# Antibody mutations against a GIY-YIG domain-containing protein

The target is a GIY-YIG domain-containing protein from Bacteroidota, possibly a single domain of it.

Target sequence: MAWTYILESEKLNKYYIGACHKKLNDRVLAHNSGKYGSQRFTSQTSDWKLILRLECEDYAHSIRLERKIKSMKSRKYIQNLLKYEDMRQRVIKQTRDI

Starting antibody Fv, numbered sequentially along each chain: VH: EVQLVESGAEVKKPGSSVKVSCKASGGSFDYYAASWVRQAPGQGLEWMGGILIDYGKTNYAQKFQGRVTITADRSTSTVYMELSGLRSEDTAVYYCARTSSMNVASHFELWGRGTLVTVSS VL: QSVLTQPPSASGTPGQRVTISCSGSSSNIGSYSVYWYQQLPGTAPKLLIYRNDIRPSGVPDRFSGSKSGTSASLAISGLRSEDEADYYCATSDGSGTVLVFGGGTKLTVL

Co-folded model of the target and the binder:
């Protein structure tokens, strides 16, 4: 089971996009606890909320999807992903076998 | 198809404690946070606290700090809320709720039907 | 007394648009997402709006949410008799780790 996920910190007004192959909740907890060290972007605050999780076929798919979302460099793109299920399904399919 | 099922209604005496359970039927609390919200008769909703079930990490509203304990049993997909030192103003319907955000201070996507706790002499 | 202030009541006639306000502060509504719940008589609350303006699946598009500064608003267009309910706003407190509810608004459909 692999995931592409988006966290939001409302304190920082920032998004974080990540990928993992197991235990998504361990990743969210680690981001909020500062487990990845003080130099990591997500360790600046402890109010991260998981706002989107996208199930992928495998870890390689989750990395391609993460890269696609990051490449848009657009807060509006992320907001639209939250709003529109058909948009989410399209980007999952587009990244499935590239 | 997932339902949150709270334990049955209870009548309690002042000064006693109550422990309410909430089972996720047809699913689990894995990858969710769970919360307890109460509503006194004719009153509004009041958040009591919540738990990140996988870690047992809790947060409580200041009003209930020291009186409320929220716990979880992952093997039975059940969350518990225990309220001590009961007073008549604790008479309320107690709801459990869950959120996929993995943060207790978030929106609740799924609610139980609630269970009435009456505190009466 | 709730830290989030809602009018205690609102009313409208079928087909009209009604709005319900939720007033807070820079430390809560000004900093965090607002959620809205509908509670029909004798039932559990149901999520209508999250992250200020997002409808979960199954919520009609005549329900909409917005936020400006330290205030949020729920709008219901094309009002129907089944919309008669209590409506609650909610958000995080200043810490971001505790949830607070508004006092609720009883909507009557005339």
């Amino acid at each position: 089971m692999a995931w592409t996920y988006i966290l939001e910190s409302e304190k920082l007004n920032k998004y974080y996009i990540g990928a993992c192959h197991k235990k998504l909740n361990d990743r969210v907890l680690a981001h909020n606890s500062g487990k990845y060290g003080s130099q990591r972007f997500t360790s600046q605050t402890s109010d991260w909320k998981l706002i989107l999780r996208l199930e992928c076929e495998d870890y390689a798919h989750s990395i391609r999807l993460e890269r696609k979302i990051k490449s848009m460099k657009s807060r509006k793109y992320i907001q639209n992903l939250l709003k529109y299920e058909d948009m989410r399904q399209r980007v999952i399919k587009q990244t499935r076998d590239i | 198809e997932v339902q949150l099922v709270e334990s049955g209604a209870e009548v309690k005496k002042p000064g006693s404690s109550v422990k309410v359970s909430c089972k996720a039927s047809g699913g689990s609390f894995d990858y969710y946070a769970a919360s307890w919200v109460r509503q006194a008769p004719g009153q509004g909703l009041e958040w009591m606290g919540g738990i990140l079930i996988d870690y047992g990490k809790t947060n409580y509203a200041q009003k209930f700090q020291g009186r409320v304990t929220i716990t979880a049993d992952r093997s039975t997909s059940t969350v518990y809320m225990e309220l001590s030192g009961l007073r008549s103003e604790d008479t309320a319907v107690y709801y459990c709720a869950r959120t996929s955000s993995m943060n207790v201070a978030s929106h609740f996507e799924l609610w139980g039907r609630g269970t009435l706790v009456t505190v009466s002499s | 007394q709730s830290v989030l202030t809602q009018p205690p009541s609102a009313s409208g006639t079928p087909g009209q648009r009604v709005t319900i306000s939720c007033s807070g502060s820079s430390s809560n509504i000004g900093s965090y997402s607002v959620y809205w719940y509908q509670q029909l008589p004798g039932t559990a609350p149901k999520l209508l709006i999250y992250r200020n303006d997002i409808r979960p699946s199954g919520v009609p598009d005549r329900f909409s949410g917005s936020k400006s500064g330290t205030s949020a608003s729920l709008a219901i267009s094309g009002l129907r008799s089944e919309d008669e309910a209590d409506y609650y706003c909610a958000t995080s407190d200043g810490s971001g780790t505790v949830l607070v509810f508004g006092g609720g608004t009883k909507l009557t459909v005339l």

All structures here were computed, and every binding change reflects how a structure prediction model rated the variant's interface, not a measurement.

## 1. Heavy-chain Y55D

With Y55D in heavy-chain CDR-H2, the mutant was predicted to bind worse than the starting design, which remained the current lead. Tyr55 had rested against Asn25, Asp26 and Leu29 on a target helix, hydrogen-bonding to the side chain and backbone of Asp26. The model could not place the mutant reliably. Aspartate probably failed to cover Leu29 and brought a negative charge close to Asp26.

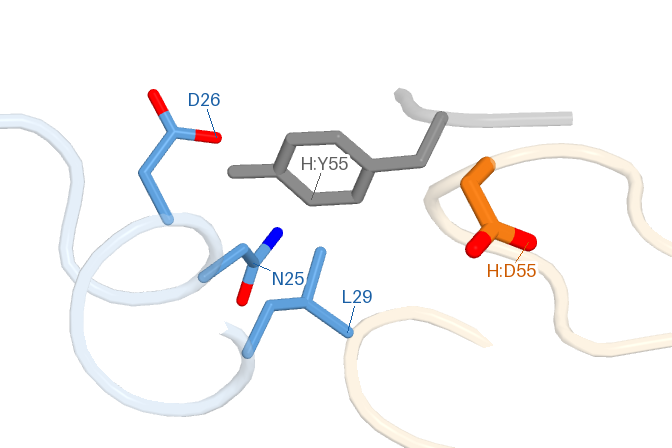
Heavy-chain Y55D beside target Asn25, Asp26 and Leu29, with the old side chain gray, the new one orange and target residues blue. In every panel, a dashed line is a polar contact in that particular model; the text goes by what most predictions agree on, which may be fewer bonds.

## 2. Heavy-chain M102Y and light-chain I54W/S95N

Combining heavy-chain M102Y with light-chain I54W/S95N improved predicted binding, and this mutant became the current lead. In CDR-H3, Met102 had touched target Asn25, Val28 and Leu50, whereas Tyr102 lay against Asn25, Val28 and Leu29. In CDR-L2, Trp54 kept isoleucine's contacts with target Leu82 and Lys83 and also reached Gln79. In CDR-L3, Asn95 hydrogen-bonded to target Lys11, where serine had found no lasting partner.

Elsewhere, heavy-chain Tyr31 picked up target Trp3 and light-chain Tyr32 picked up Asp47, while light-chain Arg51 left Leu82 and light-chain Asp53 lost its salt bridge to Lys83. Broader aromatic coverage of the helices plausibly helped, but this mutant alone could not apportion the credit.

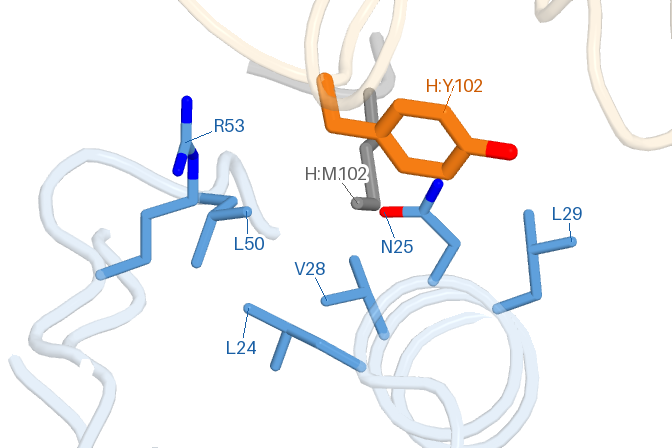
Heavy-chain M102Y near target Asn25, Val28, Leu29 and Leu50.

## 3. Heavy-chain Y32W

The model judged heavy-chain Y32W, in CDR-H1, far less likely to bind, and it was dropped. Tyr32 had only grazed target Arg53, yet tryptophan left the complex without a dependable arrangement. So faint a contact did not explain the loss. The larger ring may have disturbed the antibody's own loops.

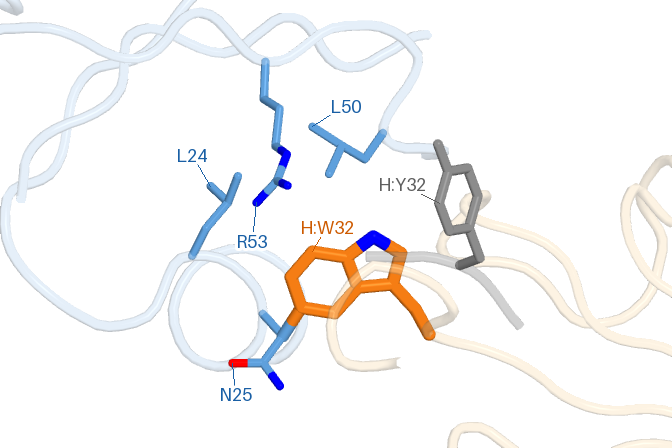
Heavy-chain Y32W near target Leu24, Asn25, Leu50 and Arg53.

## 4. Heavy-chain S101Y

Heavy-chain S101Y, in CDR-H3, was predicted to bind better and was carried forward. In the current lead, Ser101 had merely brushed target Lys49 and Leu50. Tyr101 lay along the strand from Lys49 through Ile51, with a backbone-to-backbone hydrogen bond to Leu50. Its ring probably buried nonpolar surface beyond serine's reach, outweighing the contact that light-chain Tyr32 lost with target Asp47.

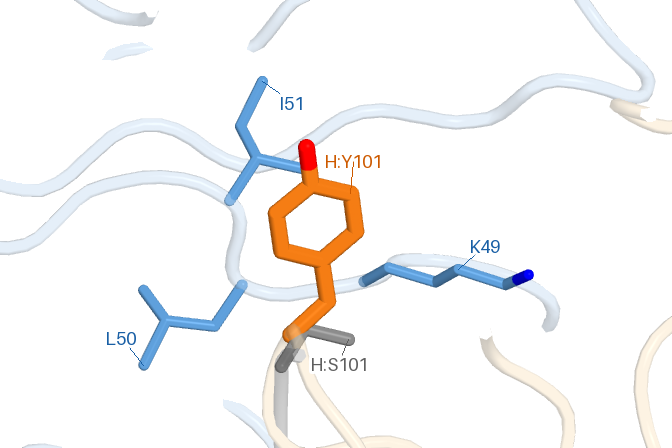
Heavy-chain S101Y beside target Lys49, Leu50 and Ile51.

## 5. Light-chain R51Y/W54Q

Predicted binding fell sharply with light-chain R51Y/W54Q, so the current lead stayed. Arg51 had formed a salt bridge with target Glu8, and Trp54 had covered Gln79, Leu82 and Lys83. The mutant had no trustworthy docking position. Tyrosine lacks the positive charge and glutamine the broad ring, so either CDR-L2 mutation, or both, could have been responsible.

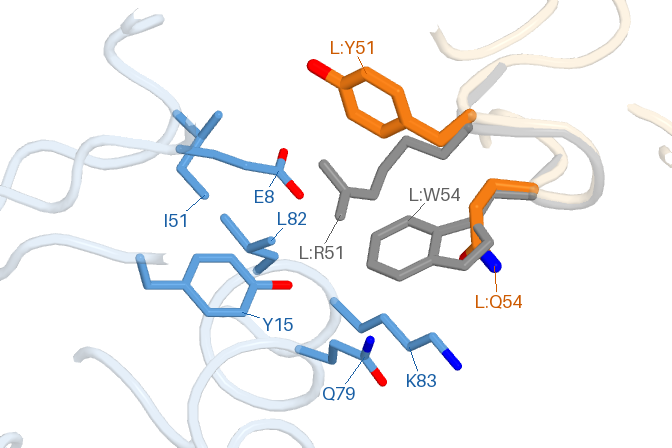
Light-chain R51Y/W54Q laid onto the earlier design's pose, near target Glu8, Gln79, Leu82 and Lys83.

## 6. Heavy-chain Y55D

Heavy-chain Y55D, now made in the current lead, was predicted to bind far worse and was discarded. Here Tyr55 had leaned on target Asp26 and Leu29, and aspartate again left the binding geometry uncertain. The mutations gained since the start evidently could not compensate for putting a short acid beside another acid and a leucine.

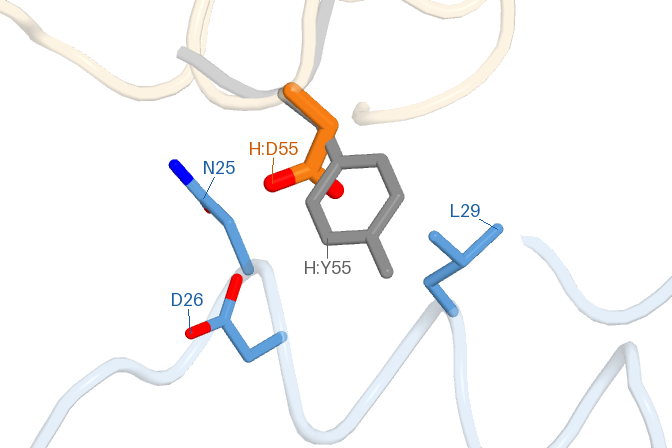
Heavy-chain Y55D laid onto the earlier design's pose, beside target Asn25, Asp26 and Leu29.

## 7. Heavy-chain V104P

By the model, heavy-chain V104P made binding less likely, and the current lead kept its valine. Neither side chain at this CDR-H3 position touched the target consistently, so contacts offered no explanation. Proline restricts the backbone and may have altered the loop's shape in this background.

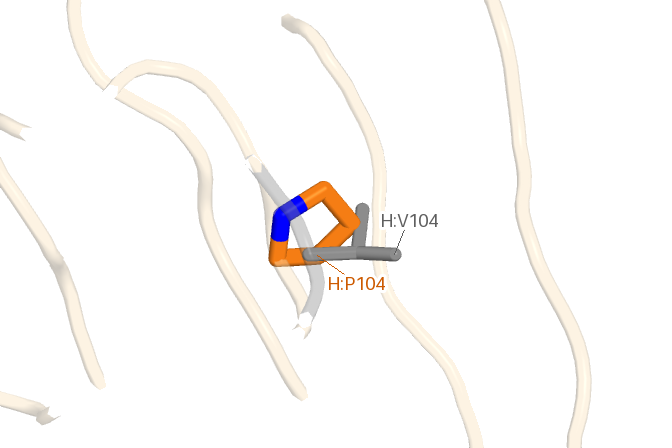
Heavy-chain V104P, with no target residue close enough to be drawn.

## 8. Heavy-chain A105E

The heavy-chain A105E mutant was predicted to bind much worse and was set aside. Ala105, in CDR-H3, had hydrogen-bonded through its backbone to target Lys49. With glutamate, the model settled on no convincing complex. An acid might seem a good partner for lysine, but target Glu8 and Glu10 were also nearby, making repulsion or crowding a plausible cause.

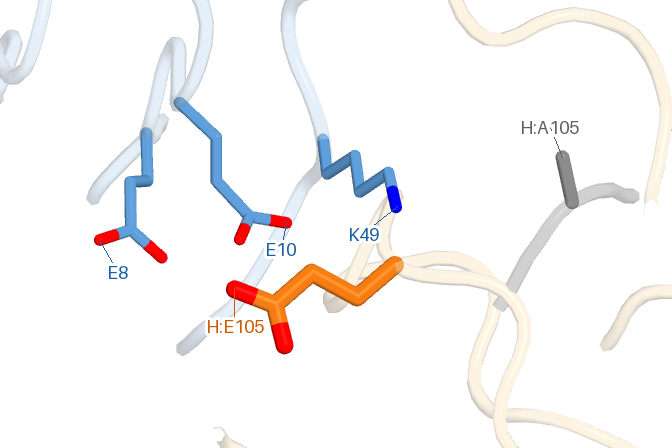
Heavy-chain A105E laid onto the earlier design's pose, near target Glu8, Glu10 and Lys49.

## 9. Light-chain Y32W/R51L

Light-chain Y32W/R51L was far less likely to bind, according to the model, and was not kept. Tyr32 in CDR-L1 had sat against target Glu10, while Arg51 had paired with Glu8. The mutant could not be positioned with confidence. Like mutant 5, it lacked the arginine needed for that salt bridge, though the bulk of Trp32 may also have mattered.

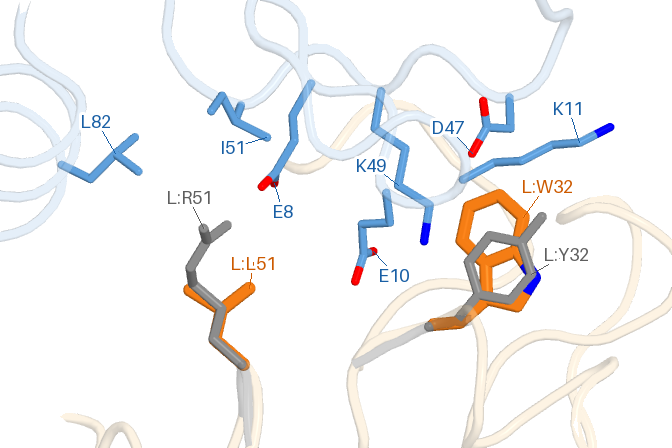
Light-chain Y32W/R51L laid onto the earlier design's pose, near target Glu8, Glu10 and Lys11.

## 10. Heavy-chain V104P and light-chain S31T

Together, heavy-chain V104P and light-chain S31T were predicted to bind better, and both entered the current lead. Pro104, like valine, stayed out of regular contact with the target. In CDR-L1, Ser31 had skimmed target Glu10 and Lys11, whereas Thr31 settled against Lys11, perhaps helped by its extra methyl group.

The gain came although heavy-chain Ala105 lost its backbone hydrogen bond to target Lys49 and heavy-chain Arg74 approached the like-charged target Lys23. Since V104P alone had lowered predicted binding, threonine was the likelier contributor, either by itself or in cooperation with proline.

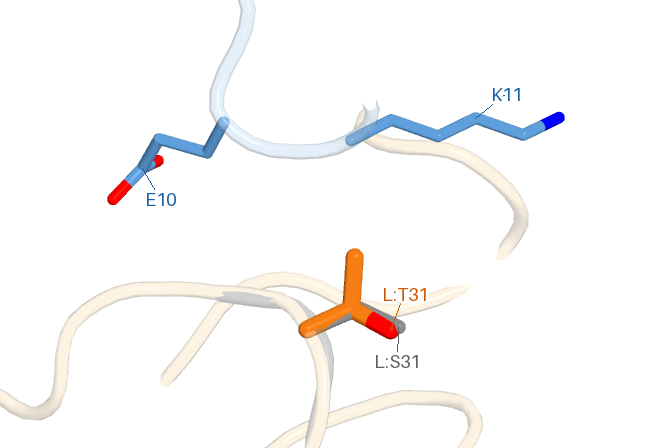
Light-chain S31T beside target Glu10 and Lys11.

## 11. Heavy-chain Y101D

Heavy-chain Y101D weakened predicted binding, so tyrosine stayed. Asp101 preserved the backbone hydrogen bond to target Leu50 and still touched Lys49, but no longer covered Leu50 and Ile51. This suggested that the ring's nonpolar contact was worth more than a negative charge near the lysine.

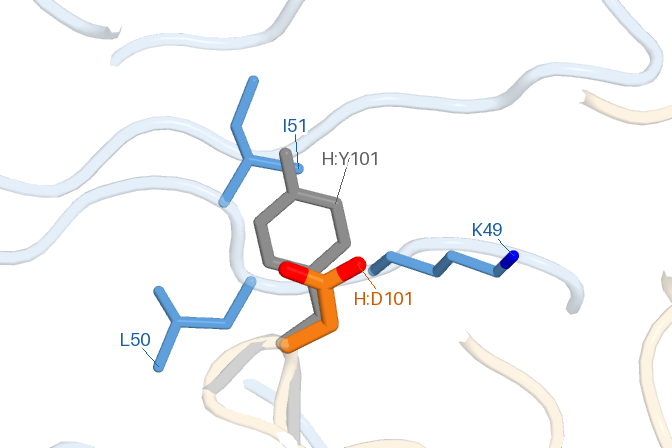
Heavy-chain Y101D beside target Lys49, Leu50 and Ile51.

## 12. Heavy-chain I53P/Y101S and light-chain N95S

A mutant carrying heavy-chain I53P/Y101S and light-chain N95S was predicted to bind worse and was abandoned. Position 53 in CDR-H2 had no persistent target contact as either residue. Ser101 retained the Lys49 contact and the backbone bond to Leu50, but gave up tyrosine's coverage of Leu50 and Ile51. Ser95 lost the hydrogen bond to target Lys11 and only brushed Asp47.

Heavy-chain Ala105 regained its bond to target Lys49 as light-chain Ser92 lost its own, and light-chain Tyr32 met Lys11. The decline fitted the other results at position 101, although no mutation was isolated here.

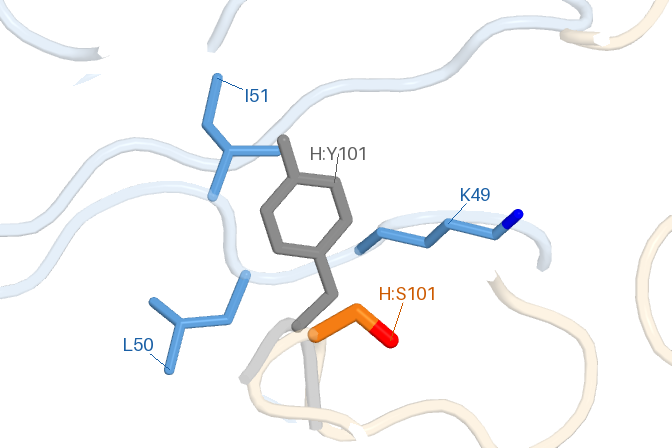
Heavy-chain Y101S beside target Lys49, Leu50 and Ile51.

## 13. Heavy-chain D54E/Y101W and light-chain Y32L

For heavy-chain D54E/Y101W with light-chain Y32L, the model predicted far worse binding, leaving the current lead unchanged. Asp54 had hydrogen-bonded to target Asn25, Tyr101 had lined the strand from Lys49 to Ile51, and light-chain Tyr32 had touched Glu10 and Asp47. No reliable complex emerged. A longer acid, a larger ring and a lost ring could each have spoiled the fit, and their effects could not be separated.

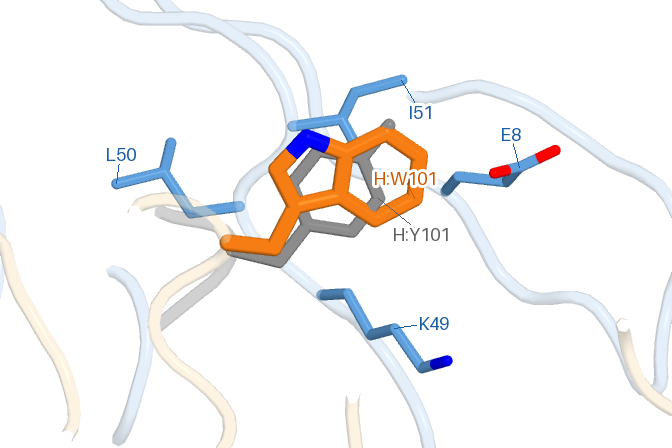
Heavy-chain Y101W near target Glu8, Lys49, Leu50 and Ile51.

## 14. Light-chain T31N

Light-chain T31N caused a large drop in predicted binding and was rejected. Thr31 had nestled against target Lys11, while Asn31 made only glancing contact with Glu10 and Lys11, much as serine had. New hydrogen bonds from heavy-chain Tyr31 to target Arg53, heavy-chain Ala105 to Lys49 and light-chain Arg51 to Tyr15 did not compensate. Threonine's compact, branched shape probably suited the lysine's hydrocarbon stem, though the contacts hardly accounted for so large a drop.

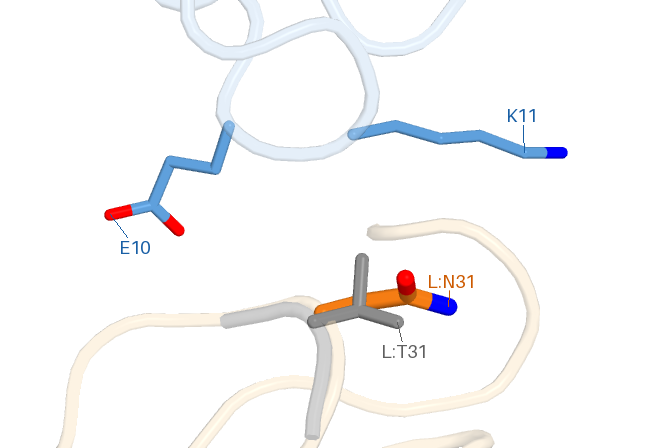
Light-chain T31N beside target Glu10 and Lys11.

## 15. Heavy-chain S100A

The model found heavy-chain S100A more likely to bind, making it the current lead. Neither serine nor alanine at this CDR-H3 position engaged the target steadily, and the only contact change was that heavy-chain Tyr31 left target Trp3. The contacts therefore did not explain the gain. Removing the hydroxyl may have helped the loop hold its neighboring tyrosines in place.

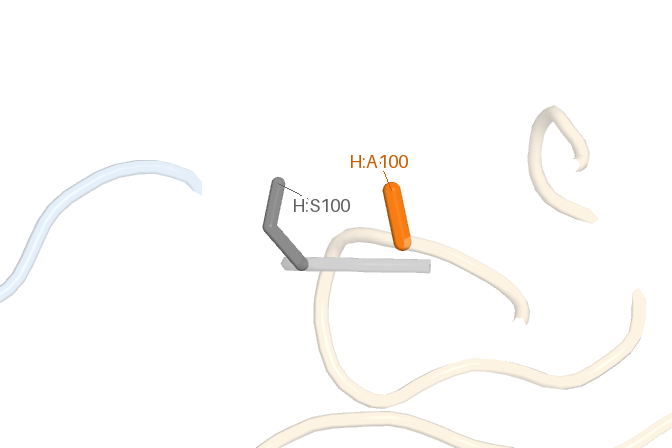
Heavy-chain S100A, with no target residue close enough to be drawn.

## 16. Light-chain Y32F

Light-chain Y32F left predicted binding essentially unchanged, and tyrosine was retained. Phe32 kept the contact with target Glu10 and added Asp47, while heavy-chain Tyr102 slipped off Leu29. The hydroxyl thus seemed dispensable as long as a ring of similar size remained.

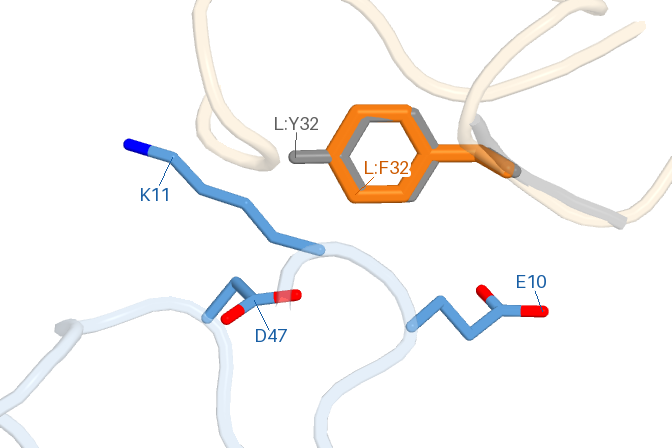
Light-chain Y32F near target Glu10, Lys11 and Asp47.

## 17. Light-chain W54I

Restoring the original residue with light-chain W54I gave worse predicted binding, so tryptophan stayed. Trp54 had spanned target Gln79, Leu82 and Lys83, whereas Ile54 now held none of them consistently. Heavy-chain Tyr102 also lost target Leu29. By isolating one mutation from mutant 2, this reversal supported the idea that a broad ring suited that helix face.

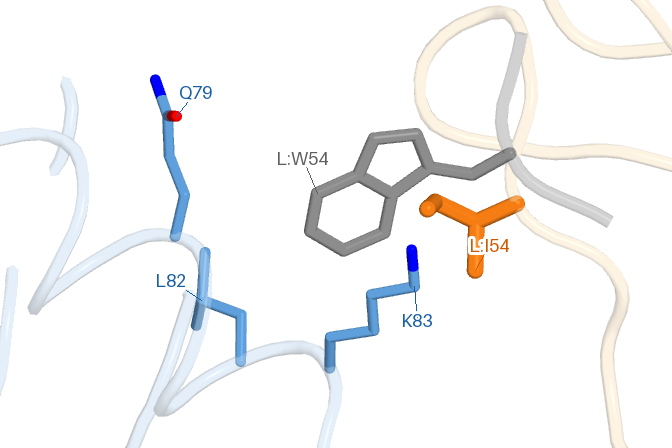
Light-chain W54I beside target Gln79, Leu82 and Lys83.

## 18. Heavy-chain D54V and light-chain T31N

Pairing heavy-chain D54V with light-chain T31N was predicted to bind worse, and neither was adopted. Val54 touched target Asn25 but could not reproduce aspartate's hydrogen bond. Asn31 again traded close contact with target Lys11 for a light brush against Glu10 and Lys11, and heavy-chain Tyr102 left Leu29. Because T31N alone had already lowered predicted binding, the effect of D54V remained unclear.

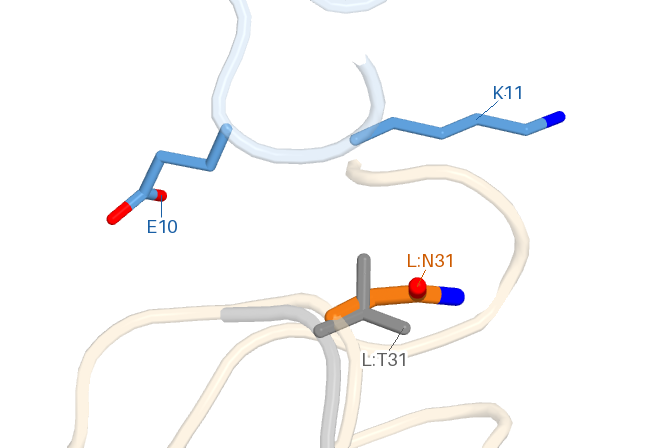
Light-chain T31N beside target Glu10 and Lys11.

## The final design

The best design overall was mutant 15, carrying heavy-chain S100A/S101Y/M102Y/V104P and light-chain S31T/I54W/S95N. It was predicted to bind far better than the starting design, with a confidently modelled interface.

Final sequence: VH: EVQLVESGAEVKKPGSSVKVSCKASGGSFDYYAASWVRQAPGQGLEWMGGILIDYGKTNYAQKFQGRVTITADRSTSTVYMELSGLRSEDTAVYYCARTAYYNPASHFELWGRGTLVTVSS VL: QSVLTQPPSASGTPGQRVTISCSGSSSNIGTYSVYWYQQLPGTAPKLLIYRNDWRPSGVPDRFSGSKSGTSASLAISGLRSEDEADYYCATSDGNGTVLVFGGGTKLTVL

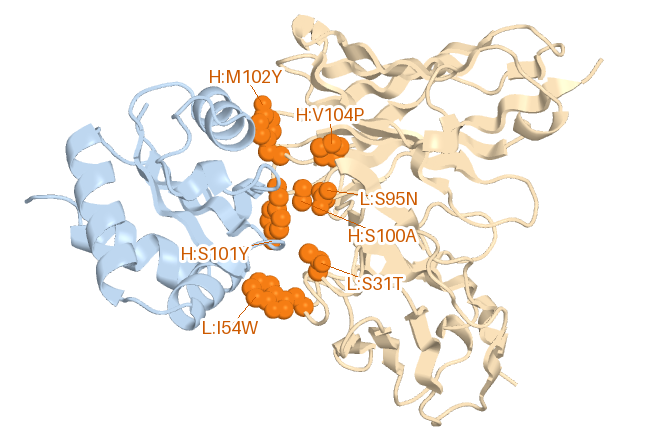
The whole final complex, with the target pale blue, the binder pale orange and side chains that differ from the start as orange spheres.

## What this target wants from a binder

The predictions favored aromatic side chains over the target's partly nonpolar patches. Heavy-chain Tyr101 covered the strand from Lys49 to Ile51 while bonding to the Leu50 backbone, and light-chain Trp54 covered Gln79, Leu82 and Lys83. Heavy-chain Tyr31, Tyr55 and Tyr102 shared the helix running from Leu24 to Leu29.

Around the target's charged and polar residues, the favored design kept specific partners, though these were not tested singly: light-chain Arg51 for Glu8, Ser33 for Glu10, Tyr35 for Lys49 and Asn95 for Lys11, plus heavy-chain Asp54 for Asn25. The model preferred threonine at light-chain 31, against Lys11, and accepted tyrosine or phenylalanine at light-chain 32, against Glu10. Within CDR-H3 it favored alanine at 100, while proline at 104 appeared in an improved mutant only alongside light-chain Thr31.

The predictions argued against aspartate at heavy-chain 55 or 101, glutamate at heavy-chain 105, tryptophan at heavy-chain 32, asparagine at light-chain 31 and isoleucine at light-chain 54. Replacing light-chain Arg51 also looked risky, although it was only tried together with other mutations.